Substitutions in a nanobody against a DUF1349 protein

The surface that this nanobody covers is a stretch of beta strands and adjoining loops, with a mix of aromatic, aliphatic and charged side chains. It belongs to the target, a DUF1349 domain-containing protein from Bdelloidea. All structures and outcomes here are computed, so statements about binding describe predicted interface quality and rest on no experiment.

Target sequence: MCSLTGAERDNGHFYYRSLPGDEKFLVTVNVQGKYNARYDQGGLMLRINEKNWIKCGVEYVDDKVTPLVDGKQFASVVVTVNGWSDWSIVSTDSPDVLKLRVGREKEAIHIEYAEGENGEFKMMRLAYFPVIDEKQSLMVGIMCASPYKDSHGFDVEFEKFNII

Starting nanobody: ELQLVESGGGLVQAGGSLTVSCAASGRISNILAMAWSRQAPGKERELVAGIFSSGQTNYADTVKGRFTISRDNAKNTLYLQMNSLKPEDTAMYYCAAAVLDPRYFGERYEYWGQGTQVTVSG

Here is the predicted structure of the unmutated complex.
Amino acid sequence: MCSLTGAERDNGHFYYRSLPGDEKFLVTVNVQGKYNARYDQGGLMLRINEKNWIKCGVEYVDDKVTPLVDGKQFASVVVTVNGWSDWSIVSTDSPDVLKLRVGREKEAIHIEYAEGENGEFKMMRLAYFPVIDEKQSLMVGIMCASPYKDSHGFDVEFEKFNII
Amino acid sequence: ELQLVESGGGLVQAGGSLTVSCAASGRISNILAMAWSRQAPGKERELVAGIFSSGQTNYADTVKGRFTISRDNAKNTLYLQMNSLKPEDTAMYYCAAAVLDPRYFGERYEYWGQGTQVTVSG
């Protein structure tokens, strides 16, 4: 369960394993959250440092700046390299569970998602994420956040979290 | 801090064309999406067009086919090219950005410009 409450920008929780920076891997997880506030989110994070990380998963978006048709749960990817971020986002049917599968092959990160327990995986993002220093660790894990200022937190469950 | 400054508004005859611009300056590295919204007198502000950092675009049905959003990354400038303008397009046009703080999980912010007036006369 992941819940965020904080007047001082308590942004969330990250539970991870450290891997060698150049390691090939495949990580999977099933995410089920009771999202209720703007920018509630749950998913996976790959992190080297403040300026180099990827997060993906469900994000609850309901604002008038993001060019979306309806405010709802979205499958979301943020890629940050050398402090520069980009964002990929797709609508979902607000499934009861979102499945994530993220793989690394050298400098390529493959990000896939599936809607529902029996859903078929779809490619969401192929990202360039360079090997900066082979001796530098890469954190790979599950994350959740509830960053909106009036948030009271939310419940999220992670099942079948596995790194191979 | 990120600053957004619109320009290029003005008076145009129905059927005409106009391009509005939005110059972004300051902390621009974590802009996730930019958009144009508009507000006519007595109406709610509505999203007109948006562009994600990926380059993906989306348009309101009322402008689809007539308006084009684009971004010049070298100049950090967002454009909205408006063709086949109608009196119903008369509004204050606002530039907006969704921005991420790149530290831990990133807080989301939205920034708005002060707007530029577009008036379409029949």

Numbering is sequential along each chain and follows no antibody scheme. Substitutions are always in the nanobody, whose binding loops are CDR1, CDR2 and CDR3. Each candidate is built from and compared with the current lead, initially the starting design, which has no reliable placement on the target.

What does E107L do in CDR3, where the glutamate has no assignable contacts? It is computed to be unfavorable. The nanobody still cannot be placed with confidence, so no contact explains the result.

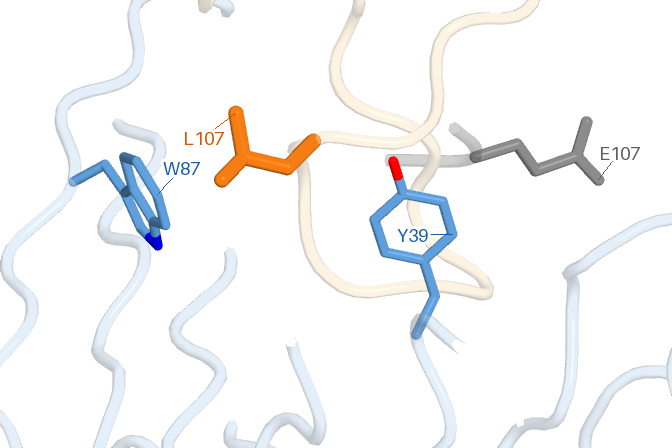
E107L near target Y39 and W87, with the old binder laid onto the new pose; old side chains are gray, new ones orange and target residues blue. Here and below, any dashes link polar atoms that lie close in one sampled model; the description keeps to bonds found in a majority of the models.

What if E107Y and E110F replace two CDR3 glutamates, neither with known partners, with aromatic rings? Predicted binding is weaker. The pose remains uncertain and offers no explanation, and the starting design stays the current lead.

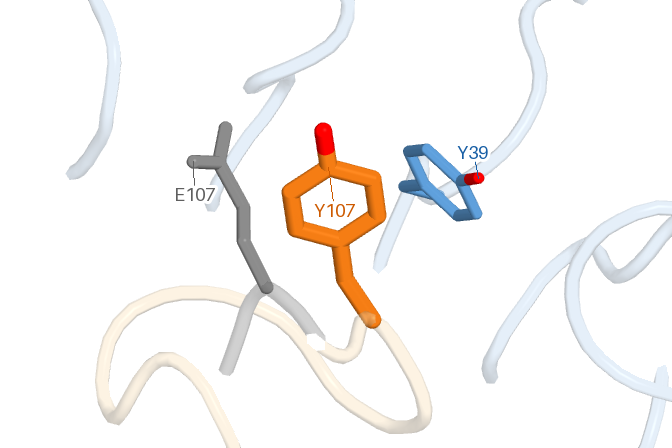
E107Y near target Y39, with the old binder laid onto the new pose.

How does S29N fare, changing a CDR1 serine with no established contacts? It is a predicted gain and becomes the current lead. A defined pose appears, in which N29 hydrogen bonds to the backbone of target G83, rests against target W84 and pairs backbone to backbone with target S85. The longer amide probably reaches a backbone group that serine cannot, helping to anchor the loop.

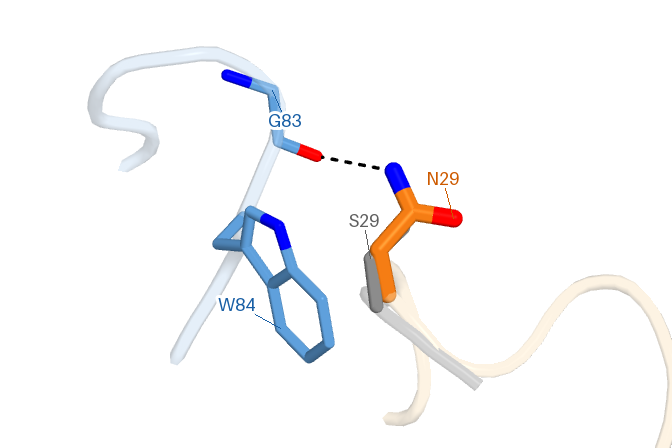
S29N beside target G83 and W84.

In CDR1, N30 hydrogen bonds to target S85 and the G83 backbone, while in CDR3, L100 lies against target W53 and E107 grazes target P147. What follows from N30S, L100A and E107A together? The candidate is expected to reduce affinity. S30 loses the hydrogen bonds and the pose shifts. A100 still meets target W53, A107 reaches target Y39, W87 and E59, and the CDR3 backbone bonds to target K55, but packing on target G12, V65 and T66 is lost. A loosened CDR1 anchor may contribute, though no substitution is isolated.

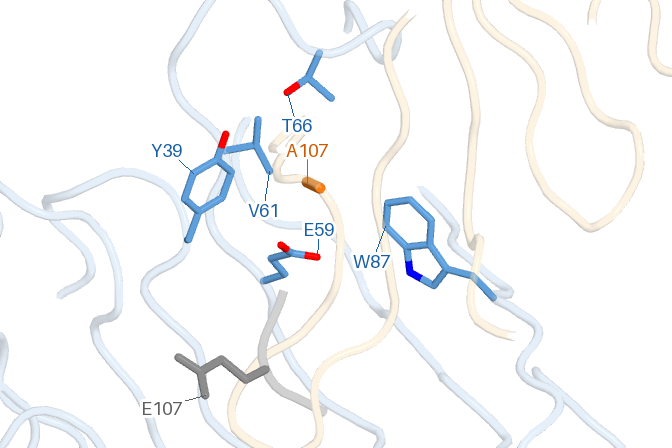
E107A near target Y39, E59 and W87, with the old binder laid onto the new pose.

Within CDR3, F105 covers target G12, H13 and F14, E107 brushes target P147, and Y109 has no lasting partner. What is the effect of F105L, E107A and Y109Q? Predicted binding is stronger, and all three are carried forward. L105 keeps target G12 and H13 and exchanges F14 for M45 and M143, while the binder's F52 picks up target L68. A107 and Q109 add no contacts. Leucine may fit well against the flexible methionines, but the credit belongs to the set.

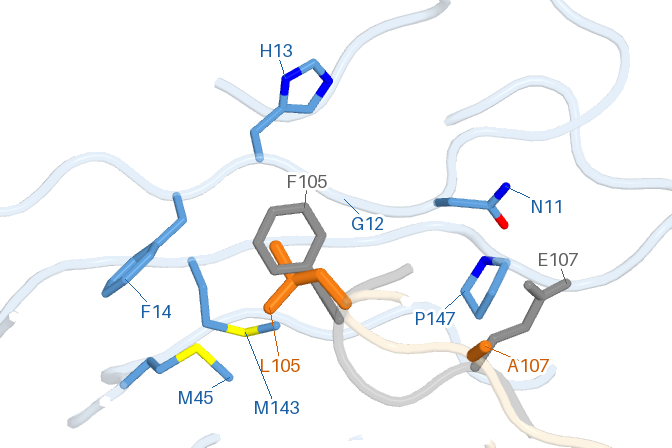
F105L and E107A with target G12, H13, M45, M143 and P147.

CDR3 residue A97 only skims target V65. How does A97L turn out? It brings a large predicted loss, and the pose is no longer reliable. The base of the loop may lack room for a larger side chain.

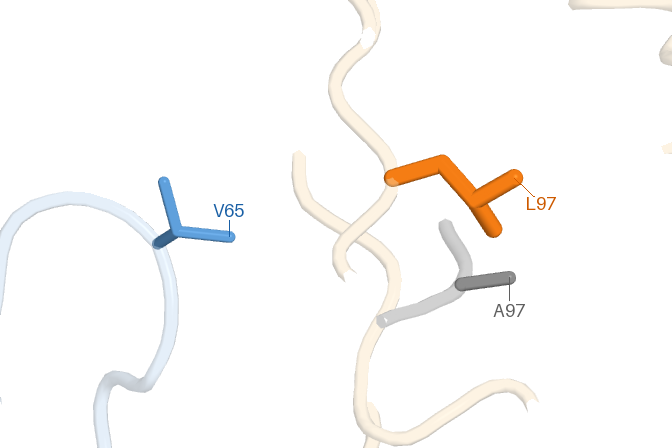
A97L beside target V65.

What comes of P102L, at a CDR3 proline in marginal contact with target E50? Predicted binding is essentially unchanged, so the current lead stands. Leucine settles against target E50 and W53, but the binder's W112 leaves target K64, and the two effects may cancel.

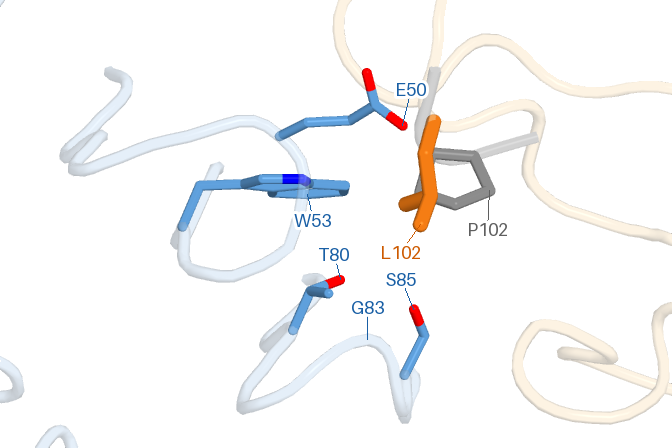
P102L with target E50, W53 and T80.

In CDR1, N29 and N30 hold the target's G83 to S85 segment, and A33 sits against target W87. What happens with N29S, N30S and A33K? The candidate is computed to be strongly unfavorable and has no dependable pose. Shortening both amides plausibly removes anchoring bonds, and lysine may be too long and charged for the space beside the tryptophan, but these effects cannot be separated.

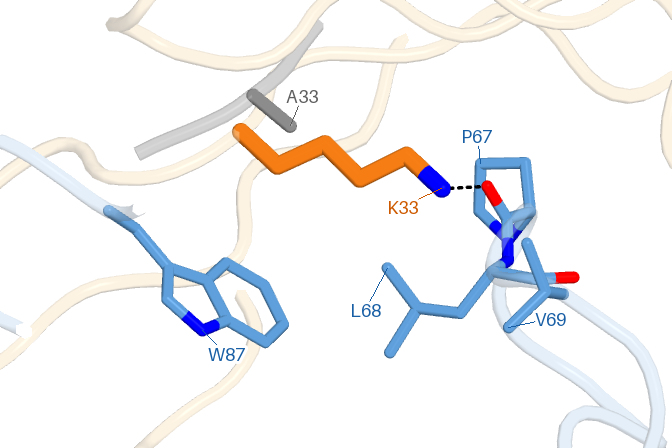
A33K with target P67, L68, V69 and W87.

What does lengthening a CDR1 amide through N30Q do, given that N30 bonds to target S85 and the G83 backbone? It is expected to reduce affinity. Glutamine keeps those bonds, yet the binder's I28 leaves target W84, its G106 backbone switches from target Q41 to K55, and A107 meets target P147. Accommodating the extra methylene may displace the surrounding interface.

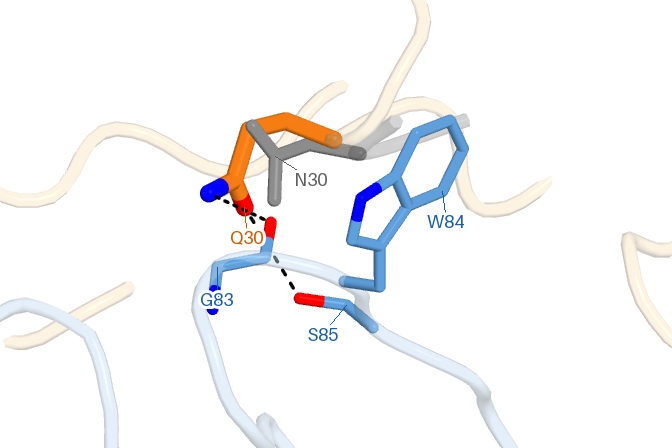
N30Q with target G83, W84 and S85.

How does P102D compare, placing an acid where the CDR3 proline just reaches target E50? This is a predicted loss. Aspartate only grazes target R47, E50 and W53. CDR3 gains contacts with target K55 and P147, but N30 loses its bond to target G83, S53 leaves target D86 and L105 leaves target M143. Since leucine is tolerated here, a negative charge near target E50 is a likelier cause than removal of the proline.

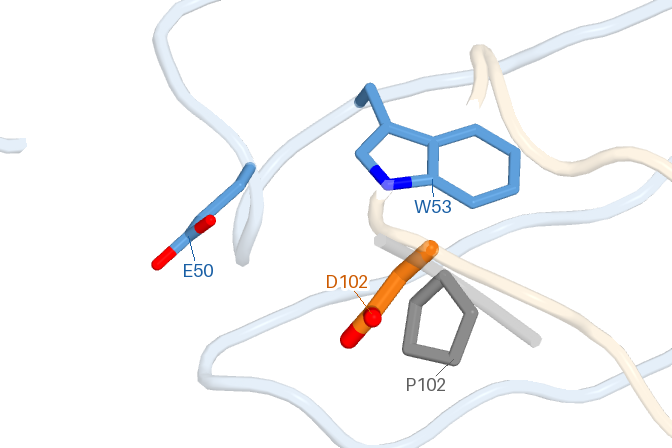
P102D beside target E50 and W53.

A33 in CDR1 touches target W87, and L105 in CDR3 nestles among target G12, H13, M45 and M143. What do A33F and L105F produce? Predicted binding is weaker. F33 adds target V65 and T66, and F105 adds target F14 and a backbone bond to K55, while the binder's W112 parts from target K64. The contacts do not readily explain the result, a reminder that touching more of the target need not mean fitting it better.

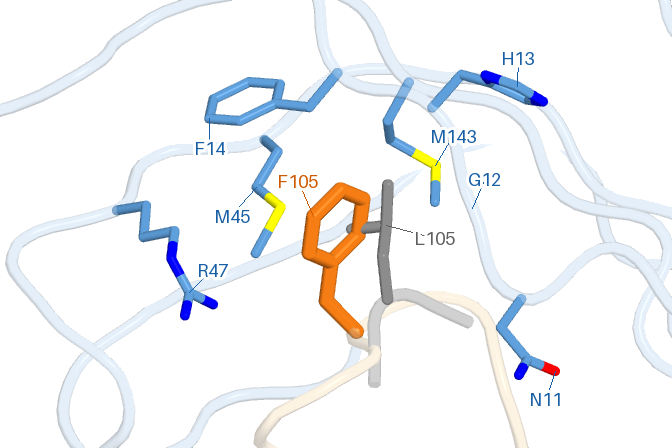
L105F with target G12, H13, F14, M45 and M143.

In CDR2, F52 spans target T66, P67, L68, W87 and I89, and Q56 skims target I89. In CDR3, R108 lies on target Y39 and W87 and forms a salt bridge with E59. What results from F52W, Q56F and R108W? Predicted binding is much weaker, with no trustworthy pose. Tryptophan cannot replace the salt bridge, and the bulky rings may crowd the interface, though none can be singled out.

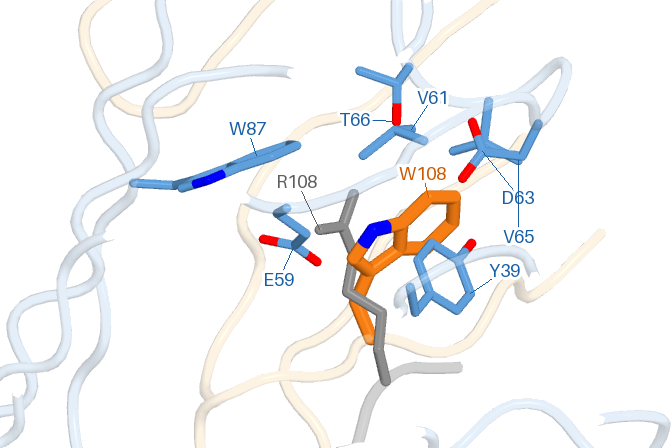
R108W near target Y39, E59 and W87, with the variant laid onto the earlier design's pose.

CDR3 residue A98 lightly contacts target V65 and T66. How does A98L turn out? It is computed to be favorable and joins the current lead. L98 presses against target V65 and W87, although F52 gives up target L68 and L105 gives up target H13. Leucine probably fills a hydrophobic gap that alanine leaves open. The contrast with A97L shows how differently neighboring positions can treat one side chain.

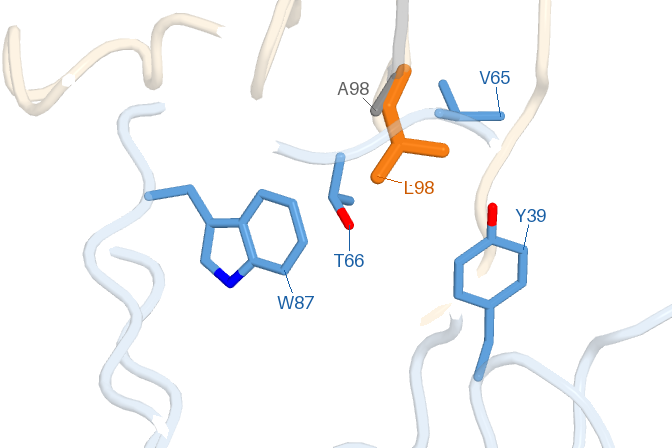
A98L with target Y39, V65, T66 and W87.

In CDR1 of the current lead, I28 has no persistent contact and A33 rests on target W87. What do I28T and A33Y do? They are expected to reduce affinity. T28 finds no partner, while Y33 contacts target V65, T66 and W87 and bonds to the V65 backbone. Contacts with target D86 and F14 appear elsewhere, but F52 loses target P67 and L98 loses target V65. The tyrosine may compete for space that its neighbors already use.

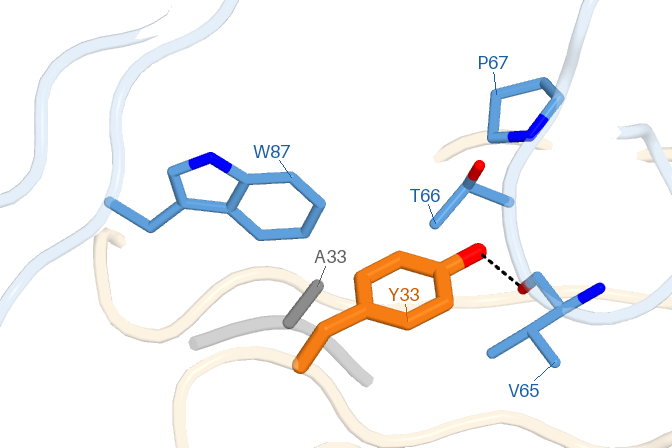
A33Y with target V65, T66, P67 and W87.

With L98 in place, P102 in CDR3 makes no stable contact. What does P102L do in this setting? The computed effect is about neutral, and proline stays. Leucine reaches target E50, W53 and G83 while L98 slips off target V65, so packing seems to be traded between sites.

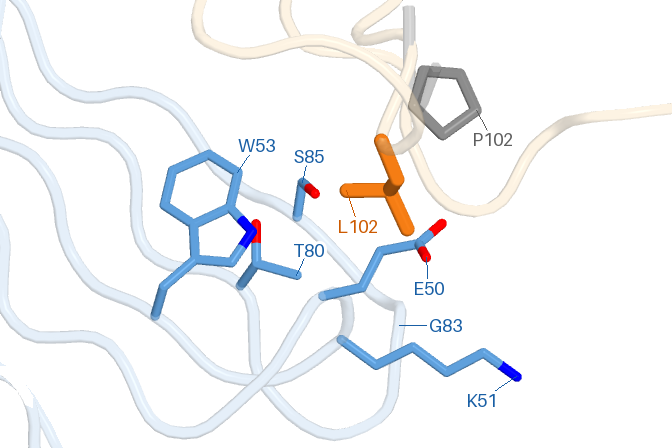
P102L with target E50, W53 and G83.

In CDR2, F52 lies over target T66, P67, W87 and I89, while S54 scarcely reaches target W87 and S88. What follows from F52V and S54Q? The pair is expected to enhance affinity and is kept. Valine retains target P67, W87 and I89. Q54 hydrogen bonds to target D86, pairs backbone to backbone with W87, and lies along those residues and target S88 and R125. A smaller residue at 52 may let CDR2 approach the target strand.

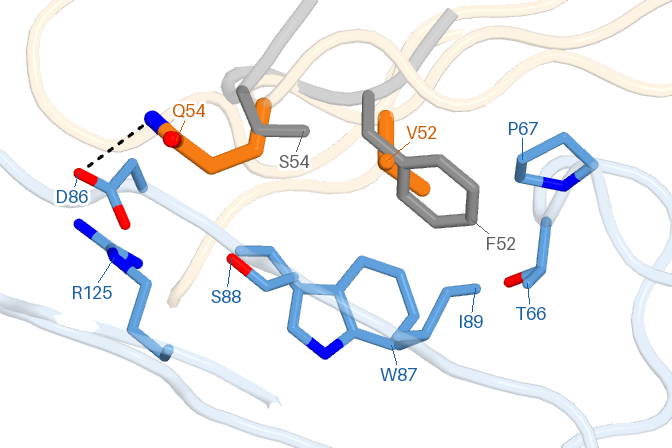
F52V and S54Q with target P67, D86, W87, S88, I89 and R125.

N29 in CDR1 engages target G83, W84 and S85, and N58 in CDR2 touches target P67 and L68 and bonds to the P67 backbone. How do N29S and N58V fare? They bring a large predicted loss. S29 keeps target W84 and the backbone pairing with S85 but loses the G83 bond, and V58 touches only target V69. The binder's E110 moves away from the like charge of target D63, apparently without compensating. Losing amide bonds to the target backbone in both loops is the likely cause.

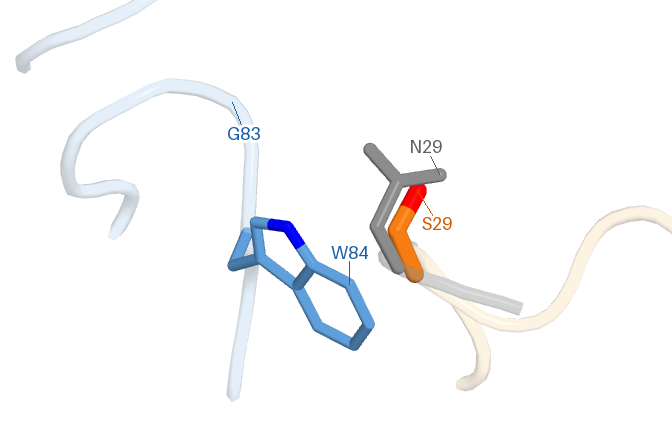
N29S beside target G83 and W84.

V52 in CDR2 contacts target P67, W87 and I89. What does V52F do with Q54 retained? It is computed to be unfavorable, so valine stays. The ring adds target L68, but Q54 loses its bond to target D86 and both its backbone pairing and its packing with W87. This isolates a benefit of valine when Q54 is present, probably because it leaves room for the loop to meet the strand.

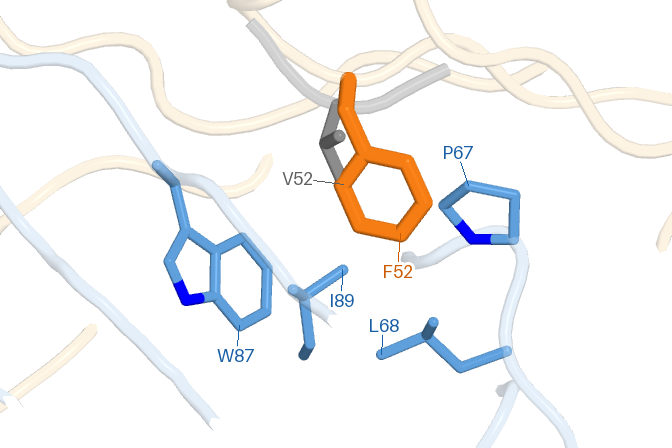
V52F with target P67, L68, W87 and I89.

The best design overall carries S29N, F52V, S54Q, A98L, F105L, E107A and Y109Q. Its predicted binding is far stronger than that of the start, and its interface is modelled with confidence.

Final nanobody: ELQLVESGGGLVQAGGSLTVSCAASGRINNILAMAWSRQAPGKERELVAGIVSQGQTNYADTVKGRFTISRDNAKNTLYLQMNSLKPEDTAMYYCAALVLDPRYLGARQEYWGQGTQVTVSG

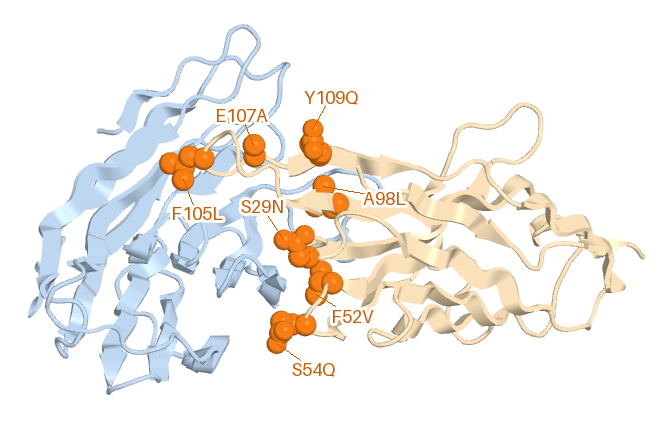
The final complex, with the target pale blue, the binder pale orange and side chains that differ from the start as orange spheres.

The predictions favor a binder that follows the target's G83 to I89 segment with hydrogen bonds. That means asparagine at binder positions 29 and 30, and glutamine at 54 paired with a compact valine at 52. Another asparagine, at 58, holds the backbone of target P67.

They also favor moderately sized hydrophobic residues: leucine at 98 against target V65 and W87, at 100 against target W53, and at 105 against target M45 and M143, although only the first is tested alone. In the final model, the binder's R108 and E110 supply complementary charges to target E59 and R38, respectively.

The changes to avoid, on these predictions, are extra bulk at binder positions 52 and 97, a longer amide at 30 and an acid at 102. Candidates that enlarge A33, shorten the CDR1 asparagines or replace N58 or R108 also give predicted losses, though always with several substitutions at once. Added packing appears useful chiefly where it fills a gap and leaves the anchoring hydrogen bonds intact.